# Design review: a minibinder for a PilT-like protein

The target was a PilT-like protein from Fimbriimonas ginsengisoli.

Target sequence: MNSGGYLLDTNVFLWANENYAKVSPEAKIALAEPSAPLYVSVASLWEMQIKHGLGKLFLPDDIDRIAIRYADKIKTDFLAITLGHVGTLYRLPMIHRDPFDRMLIAQALAEGLTIVSPDPVLREYGAPVLW

Starting binder sequence: DEAELHDRFQALYQKYPAEVDRKYRALRAAGITDAAQLNFDPDSLKSPEDVLALGGVVVASGSSDPADLALFRRILDRAERLQ

Backbone model:
Amino acid sequence: MNSGGYLLDTNVFLWANENYAKVSPEAKIALAEPSAPLYVSVASLWEMQIKHGLGKLFLPDDIDRIAIRYADKIKTDFLAITLGHVGTLYRLPMIHRDPFDRMLIAQALAEGLTIVSPDPVLREYGAPVLW
Amino acid sequence: DEAELHDRFQALYQKYPAEVDRKYRALRAAGITDAAQLNFDPDSLKSPEDVLALGGVVVASGSSDPADLALFRRILDRAERLQ
Repeated sequence: MNSGGYLLDTNVFLWANENYAKVSPEAKIALAEPSAPLYVSVASLWEMQIKHGLGKLFLPDDIDRIAIRYADKIKTDFLAITLGHVGTLYRLPMIHRDPFDRMLIAQALAEGLTIVSPDPVLREYGAPVLW
Repeated sequence: DEAELHDRFQALYQKYPAEVDRKYRALRAAGITDAAQLNFDPDSLKSPEDVLALGGVVVASGSSDPADLALFRRILDRAERLQ
């Protein structure tokens, strides 16, 4: 895998496509960096579908169509969940219980990626976080 | 600003999610997927769910065009008055 790439959290993936004004100046620079790969986790897509089903998130299309269109628009690739990511997840401290955040952190640590997220709690796990 | 409008939409959506989804999907099925296709006066609508479904079309378009944002603001203002 590469190092120096970025892993977008779910909100940043959505904001970059739907509400760019909410993306921080530093995150905008990272999103525009031509040499750094951008990823969004399939776990984020699963989180979006759950939130939509709960009435917490408006989705303008079916999840598979949104995923393809949004990822293409901002030139991101999907990051699949591997056995190695699950193994890394097991070793994370129990700072909080959000399973999607924990998977994102595990993937970032395992793949050497920097998380793009406004959530300062993610730094407590030792993953690099940009905002 | 644009960020404020999207926050307002999300808050209003959460009050009527199932009905807004149903109405928005009917618009999408009818081929209404772009804010420019909306030729209506938001103040003529009586249901916050109807108005918010039109807000969904603006969100789906992803437009930052000032005319589309002005329409979005009128939609949100109307939805807030109706609740």

All structures and changes in binding described here were computed, and none was measured.

1. The first candidate carried p.Glu2Gln and p.Gln14Glu in binder helix 1. Glu2 had only grazed target Asn19, while Gln14 had rested against target Lys56 and hydrogen-bonded to its backbone. If adopted, the pair was predicted to roughly match the starting design, which remained the working design. Gln2 settled against Asn19 and hydrogen-bonded to the backbone of target Tyr20 and Ala21, while Glu14 kept its packing but lost its hydrogen bond. An amide can donate hydrogen bonds where a carboxylate cannot, so gain and loss may have cancelled.

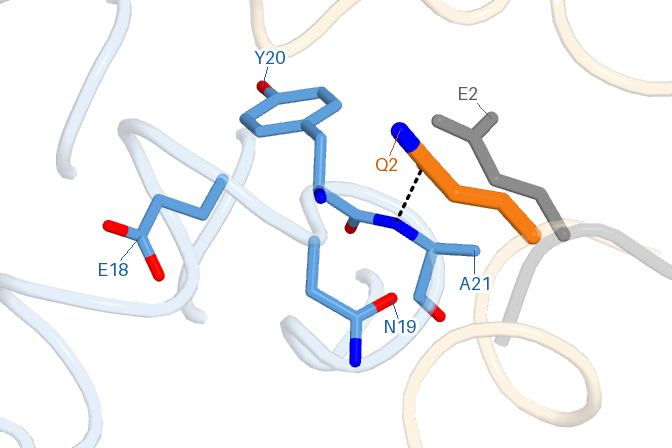
Position 2 with p.Glu2Gln, near target Glu18, Asn19, Tyr20 and Ala21, with the old side chain gray, the new one orange and target residues blue. The close-ups each come from a single predicted structure, whose polar contacts are dashed; only those that persist from model to model count as bonds in the text.

2. The mutations p.Phe9Thr and p.Tyr13Trp changed the aromatics of helix 1. Phe9 had lain against target Phe58, and Tyr13 against target Leu57 and Phe58. For this pair, the predicted binding verdict was strongly unfavorable. No reliable bound arrangement emerged. Threonine may have left the hydrophobic patch uncovered, or tryptophan may have crowded it.

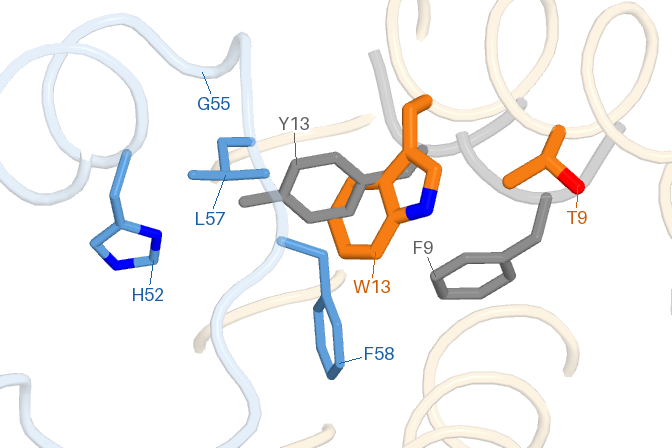
The mutations p.Tyr13Trp and p.Phe9Thr, overlaid on the earlier pose beside target His52, Gly55, Leu57 and Phe58.

3. This candidate combined p.Ala3Arg, p.Arg28Asn and p.Gly56Leu. Ala3 had touched target Lys22, and Gly56 in helix 3 had skimmed target Phe58. Arg28 in helix 2 had packed and formed a salt bridge with target Asp61, and hydrogen-bonded to the target Pro60 backbone. Relative to the working design, predicted binding deteriorated sharply. The binder could not be placed with confidence. A lost salt bridge, positive charge beside Lys22 and added bulk near Phe58 were all plausible causes.

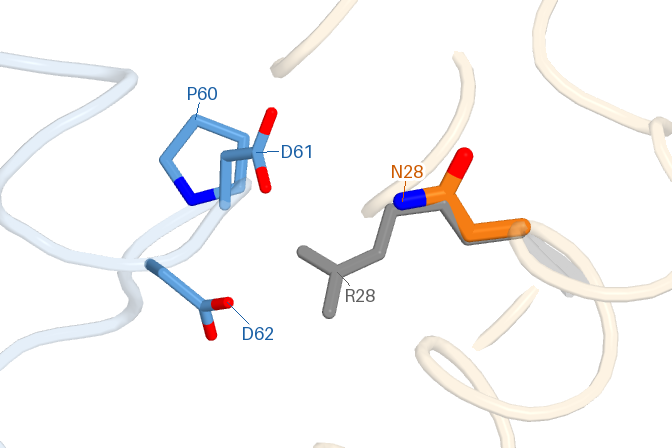
The mutation p.Arg28Asn, overlaid on the earlier pose beside target Pro60, Asp61 and Asp62.

4. Here p.Ala11Arg joined p.Glu2Gln and p.Gln14Glu in helix 1. Ala11 had made no lasting target contact, Glu2 had grazed target Asn19, and Gln14 had engaged target Lys56. Had these gone ahead, the working design was expected to be about equalled, so it was retained. Gln2 and Glu14 behaved as in candidate 1, and binder His6 gained packing with target Glu18. Arg11 found no partner, which probably explained why it added nothing.

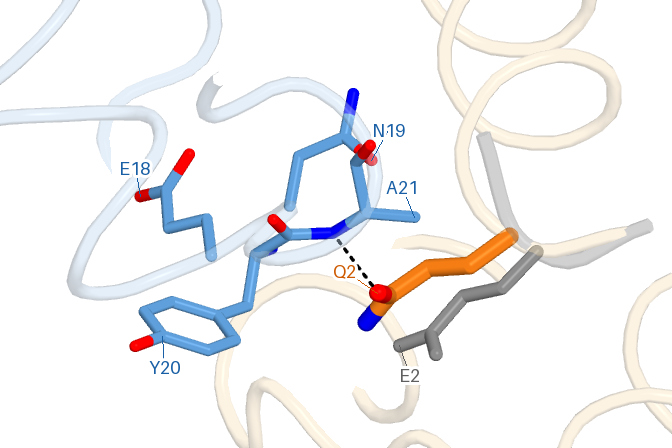
The mutation p.Glu2Gln near target Glu18, Asn19, Tyr20 and Ala21.

5. The next set was p.Phe9Ala, p.Arg28Pro and p.Gly56Arg. Phe9 had packed against target Phe58, Gly56 had lain at its edge, and Arg28 had held target Pro60 and Asp61. On this set, the computed verdict on binding was heavily unfavorable. The complex had no dependable structure. Alanine removed an aromatic ring, proline removed a charge and probably strained helix 2, and arginine added bulk near Phe58; their effects could not be separated.

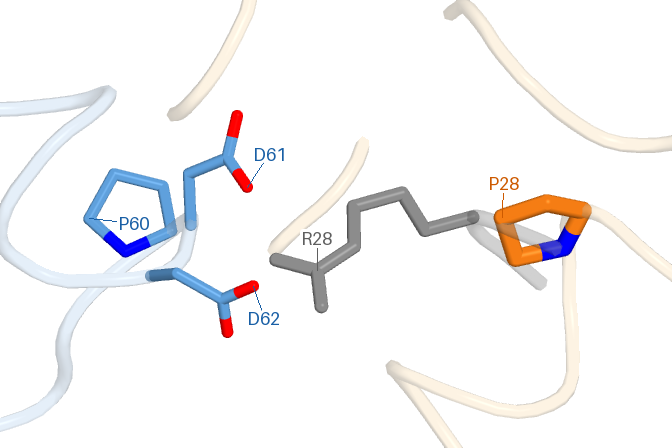
The mutation p.Arg28Pro, overlaid on the earlier pose beside target Pro60, Asp61 and Asp62.

6. This candidate joined p.Val57Phe in helix 3 to p.Glu2Gln and p.Gln14Glu. Val57 had no regular target partner, while Glu2 had lain near target Asn19 and Gln14 against target Lys56. Compared with the working design, predicted binding improved, and all three mutations were carried forward. Gln2 again packed against Asn19 and bonded to the target backbone at Tyr20 and Ala21, while Glu14 only brushed target Gly55 and Lys56. Comparison with candidate 1 pointed to Phe57 as the deciding change. It made no consistent target contact, so it may have acted through the binder's own packing.

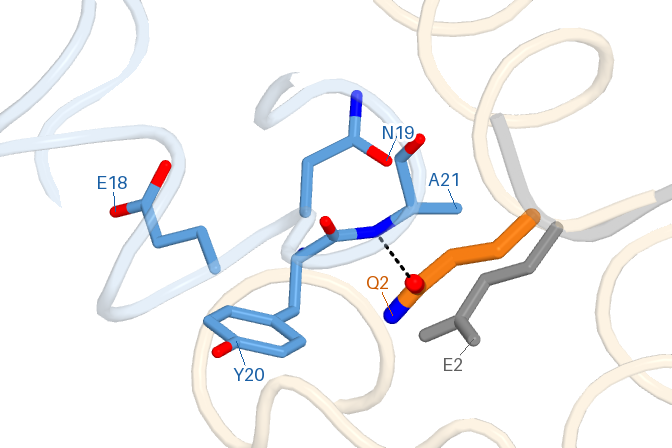
The mutation p.Glu2Gln beside target Glu18, Asn19, Tyr20 and Ala21.

7. The mutations p.Ala3Ser, p.Gln10Val and p.Arg28Val came next. Ala3 now lay loosely by target Asn19, Ala21 and Lys22. Gln10 had hydrogen-bonded to the target Lys56 backbone, and Arg28 had gripped target Pro60 and Asp61. If they went ahead, the working design was predicted to remain by far the better binder. No trustworthy placement was found. Valine could reproduce neither polar interaction and suits helices less well, which offered a likely explanation.

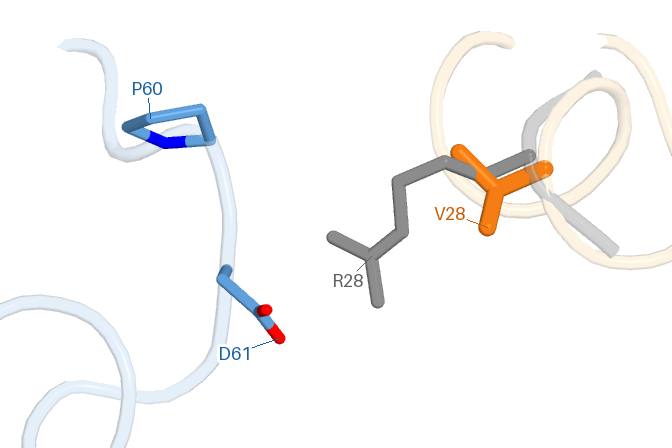
The mutation p.Arg28Val, overlaid on the earlier pose beside target Pro60 and Asp61.

8. This candidate carried p.Asp21Thr in helix 2 and p.Leu38Val in a binder loop. Asp21 had lightly touched target His52 and Phe58, and Leu38 had made no sustained contact. For these mutations, the predicted binding verdict was favorable, and both entered the working design. Thr21 packed against His52 and Val38 remained off the interface, while binder Tyr24 lost its hydrogen bond to the target Pro60 backbone. A neutral side chain with a methyl group may have suited these rings better than a carboxylate, although Val38 could also have contributed.

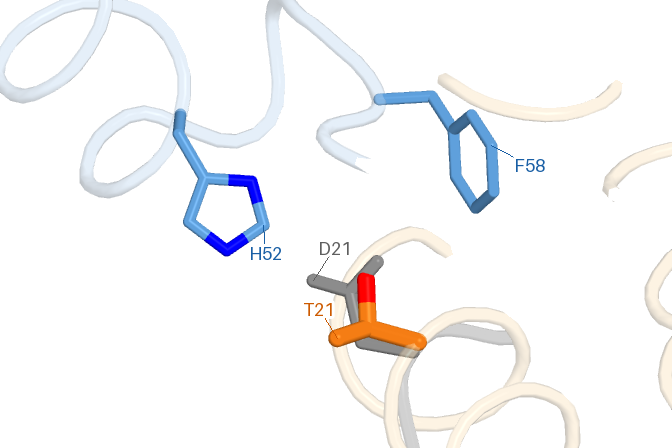
The mutation p.Asp21Thr near target His52 and Phe58.

9. Helix 2 received p.Thr21Asn and p.Arg25Glu. Thr21 had packed against target His52. Arg25, in the current working design, had rested on target Asp61, hydrogen-bonded to its backbone and formed a salt bridge with target Asp62. Modelled binding stayed essentially unchanged, and the working design stood. Asn21 only skimmed His52 and target Phe58, Glu25 had no stable partner, and binder Ser61 lost its backbone hydrogen bond to target Lys73. Binder Tyr24 regained its bond to target Pro60 and binder Gln2 packed against target Ala21, perhaps compensating. Arg25 appeared less essential than its contacts suggested.

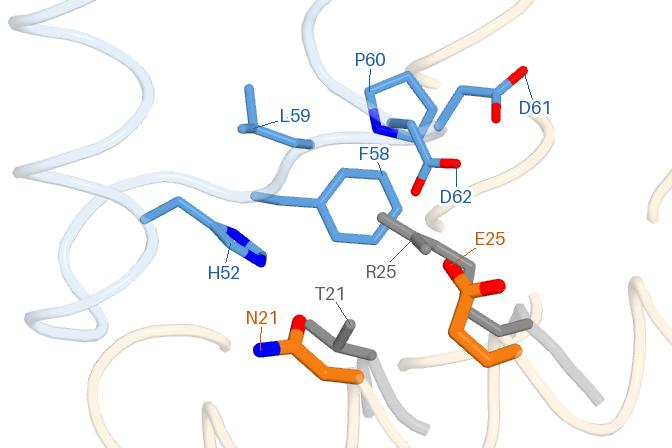
The mutations p.Arg25Glu and p.Thr21Asn near target His52, Phe58, Leu59, Pro60, Asp61 and Asp62.

10. The candidate combined p.Gln2Glu, p.Glu14Arg and p.Pro17Leu. Gln2 had engaged target Asn19, Tyr20 and Ala21, Glu14 had brushed target Gly55 and Lys56, and Pro17 had sat against Gly55. Were these adopted, the working design was expected to be much the stronger binder. The binding mode was left uncertain. Since the starting design had accommodated Glu2, suspicion fell on arginine near Lys56 or on losing the proline that probably shaped the start of helix 2.

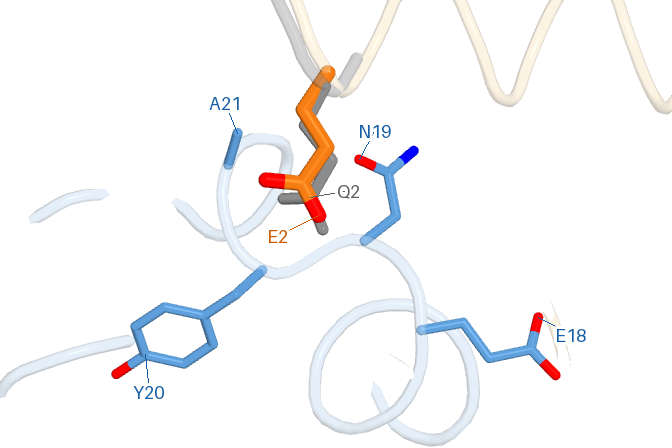
The mutation p.Gln2Glu near target Glu18, Asn19, Tyr20 and Ala21.

11. Here the mutations were p.Gln10Leu, p.Glu14Arg and p.Arg25Gln. Gln10 had bonded to the target Lys56 backbone, Glu14 had lain loosely nearby, and Arg25 had engaged target Asp61 and Asp62. Taken together, they drew an unfavorable verdict on predicted binding. Leu10 and Gln25 made no lasting contact, although Arg14 packed against Lys56 and bonded to its backbone, and binder Tyr24 recovered its bond to target Pro60. Because candidate 9 had tolerated losing Arg25, the missing Gln10 hydrogen bond was a plausible cause.

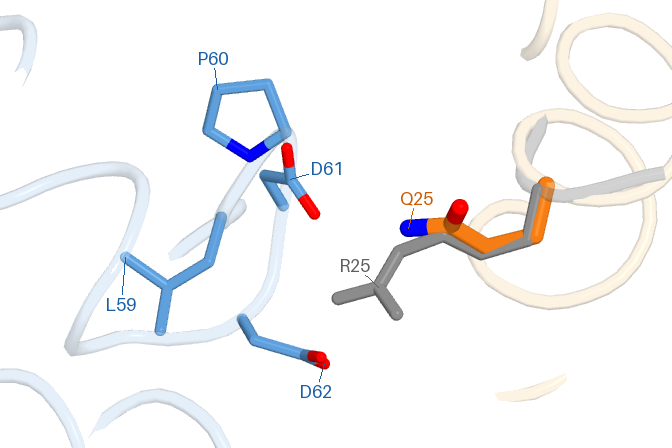
The mutation p.Arg25Gln near target Leu59, Pro60, Asp61 and Asp62.

12. This candidate paired p.Ala11Arg in helix 1 with p.Ala67Asp and p.Ile75Leu in helix 4. None of the old residues had regularly touched the target. Against the working design, computed binding held about level, and the mutations were not kept. The new side chains also stayed off the interface, probably explaining the tolerance. Elsewhere, binder Gln2 gained packing with target Ala21 and binder Tyr13 a hydrogen bond to the target Leu57 backbone, while binder Val59 lost contact with target Glu18.

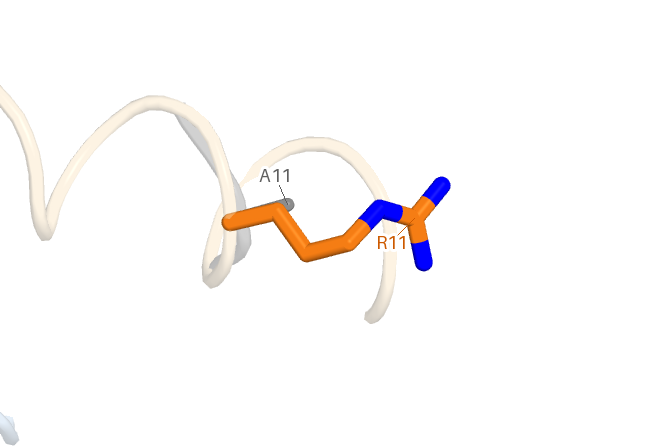
The mutation p.Ala11Arg, with no target residue close enough to be drawn.

13. The mutations were p.Asp7Ser, p.Phe9Tyr and p.Arg25His. Asp7 had formed a salt bridge with target Lys22, Phe9 had lain against target Phe58, and Arg25 had held target Asp61 and Asp62. If they went ahead, the working design was predicted to be the better binder. Tyr9 still packed against Phe58, His25 only grazed target Leu59, Pro60 and Asp61, and binder Tyr24 regained its Pro60 bond. Ser7 had no partner, and binder Ala3 also lost Lys22. Releasing that lysine may have been costly, though the added hydroxyl at position 9 could not be excluded.

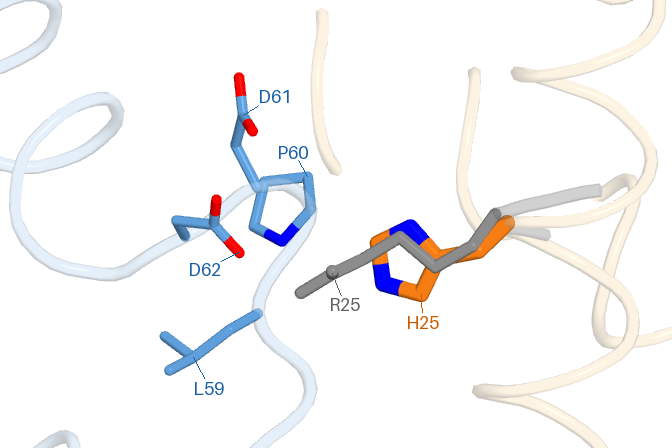
The mutation p.Arg25His near target Leu59, Pro60, Asp61 and Asp62.

14. This candidate carried p.His6Arg and p.Arg25Asn. His6 in helix 1 had rested against target Asn19, and Arg25 had engaged target Asp61 and Asp62. For this pair, the modelled binding verdict was markedly unfavorable. Asn25 lost those contacts, yet Arg6 kept Asn19 and added a salt bridge with target Glu18. The binder also gained hydrogen bonds from the Ala3 backbone to Asn19 and from Tyr24 to target Pro60. Given candidate 9, the contacts did not explain so large a decline.

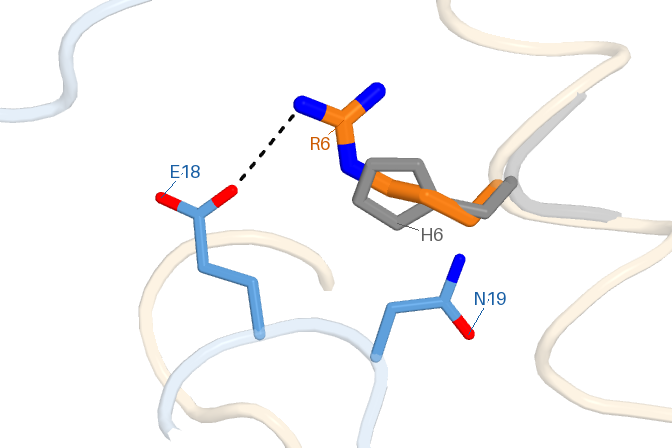
The mutation p.His6Arg near target Glu18 and Asn19.

15. Helix 1 received p.Phe9Leu and p.Glu14Asp. Phe9 had packed against target Phe58, whereas Glu14 had merely brushed target Gly55 and Lys56. Relative to the working design, predicted binding fell steeply. No convincing complex was obtained. Leucine, though hydrophobic, may have been unable to replace a flat ring, and aspartate may have weakened the helix.

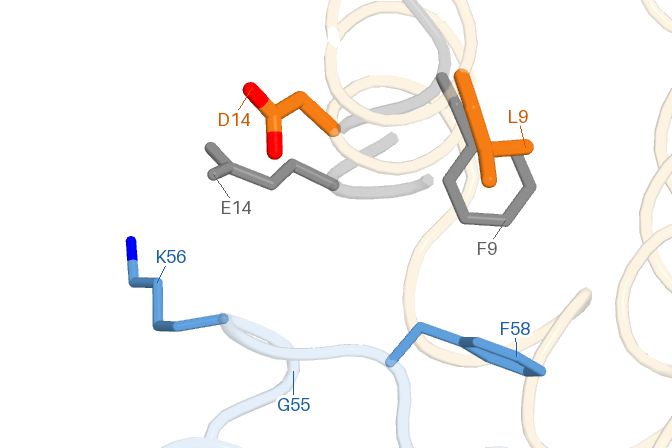
The mutations p.Glu14Asp and p.Phe9Leu near target Gly55, Lys56 and Phe58.

16. The candidate combined p.Tyr13Val with p.Gly62Ser in a binder loop. Tyr13 had covered target Leu57 and Phe58, and Gly62 had skimmed target Asn17, Glu18 and Lys73. Had the pair been adopted, the result was expected to bind far less well than the working design. Its position on the target was unresolved. Valine probably could not span the hydrophobic patch, and the loop may have needed glycine's flexibility.

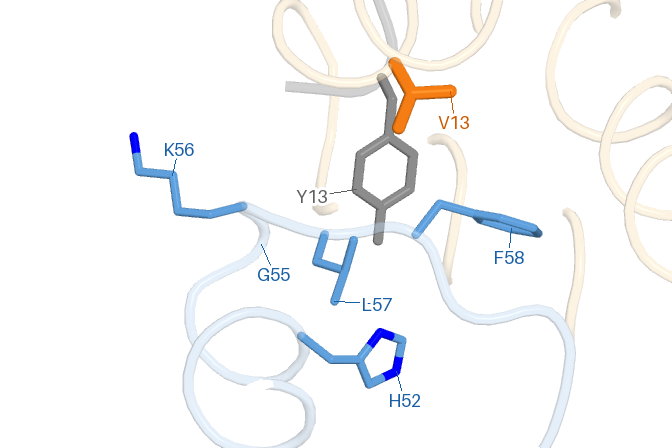
The mutation p.Tyr13Val near target His52, Gly55, Lys56, Leu57 and Phe58.

17. This candidate carried p.Ala3His in helix 1 and p.Ser61Trp in helix 3. Ala3 had packed against target Lys22, and the Ser61 backbone had hydrogen-bonded to target Lys73. On these mutations, the predicted binding verdict was severely unfavorable. His3 and Trp61 preserved both interactions, so the contacts did not account for the loss. Extra bulk at either position was a possible cause.

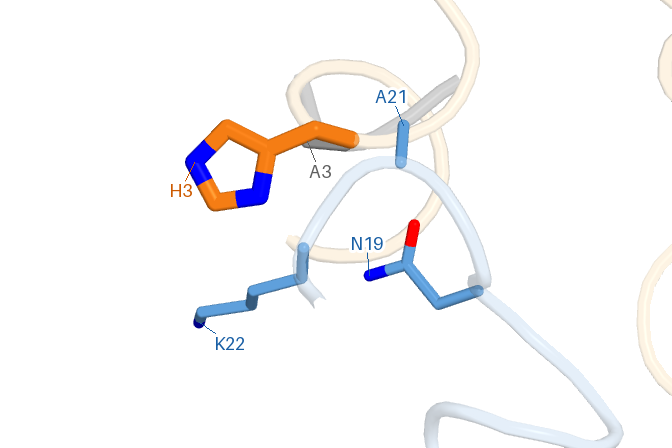
The mutation p.Ala3His near target Asn19, Ala21 and Lys22.

The best design overall was candidate 8, which carried p.Glu2Gln, p.Gln14Glu, p.Asp21Thr, p.Leu38Val and p.Val57Phe. It had a confidently modelled interface and was predicted to bind better than the starting design.

Final binder sequence: DQAELHDRFQALYEKYPAEVTRKYRALRAAGITDAAQVNFDPDSLKSPEDVLALGGFVVASGSSDPADLALFRRILDRAERLQ

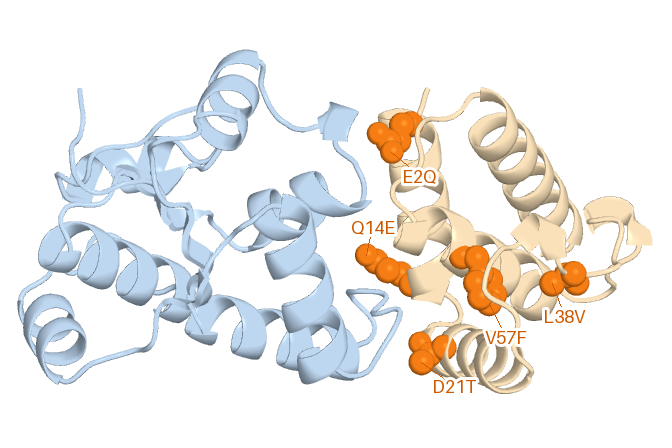
The whole final complex, with the target pale blue, the binder pale orange and the side chains that differ from the start as orange spheres.

The predictions favored a hydrophobic center on target Leu57, Phe58 and Pro60, covered by binder Phe9, Tyr13, Tyr24, Val59 and Ala60. Around it, they favored keeping an acid at binder position 7 for target Lys22, an amide at position 10 for the target Lys56 backbone, and arginine at position 28 for target Asp61. The favored binder also had Pro17 against target Gly55, Thr21 against target His52, Gln2 and His6 by target Asn19, and Phe57 behind the interface. Position 11 tolerated arginine, and Arg25 was dispensable in one combination.

Because mutations came in groups, most single-position preferences remained inferences. The predictions argued against shrinking the rings at binder positions 9 and 13, replacing Arg28 or Gln10, and adding bulk at the small residues Ala3, Gly56, Ser61 and Gly62.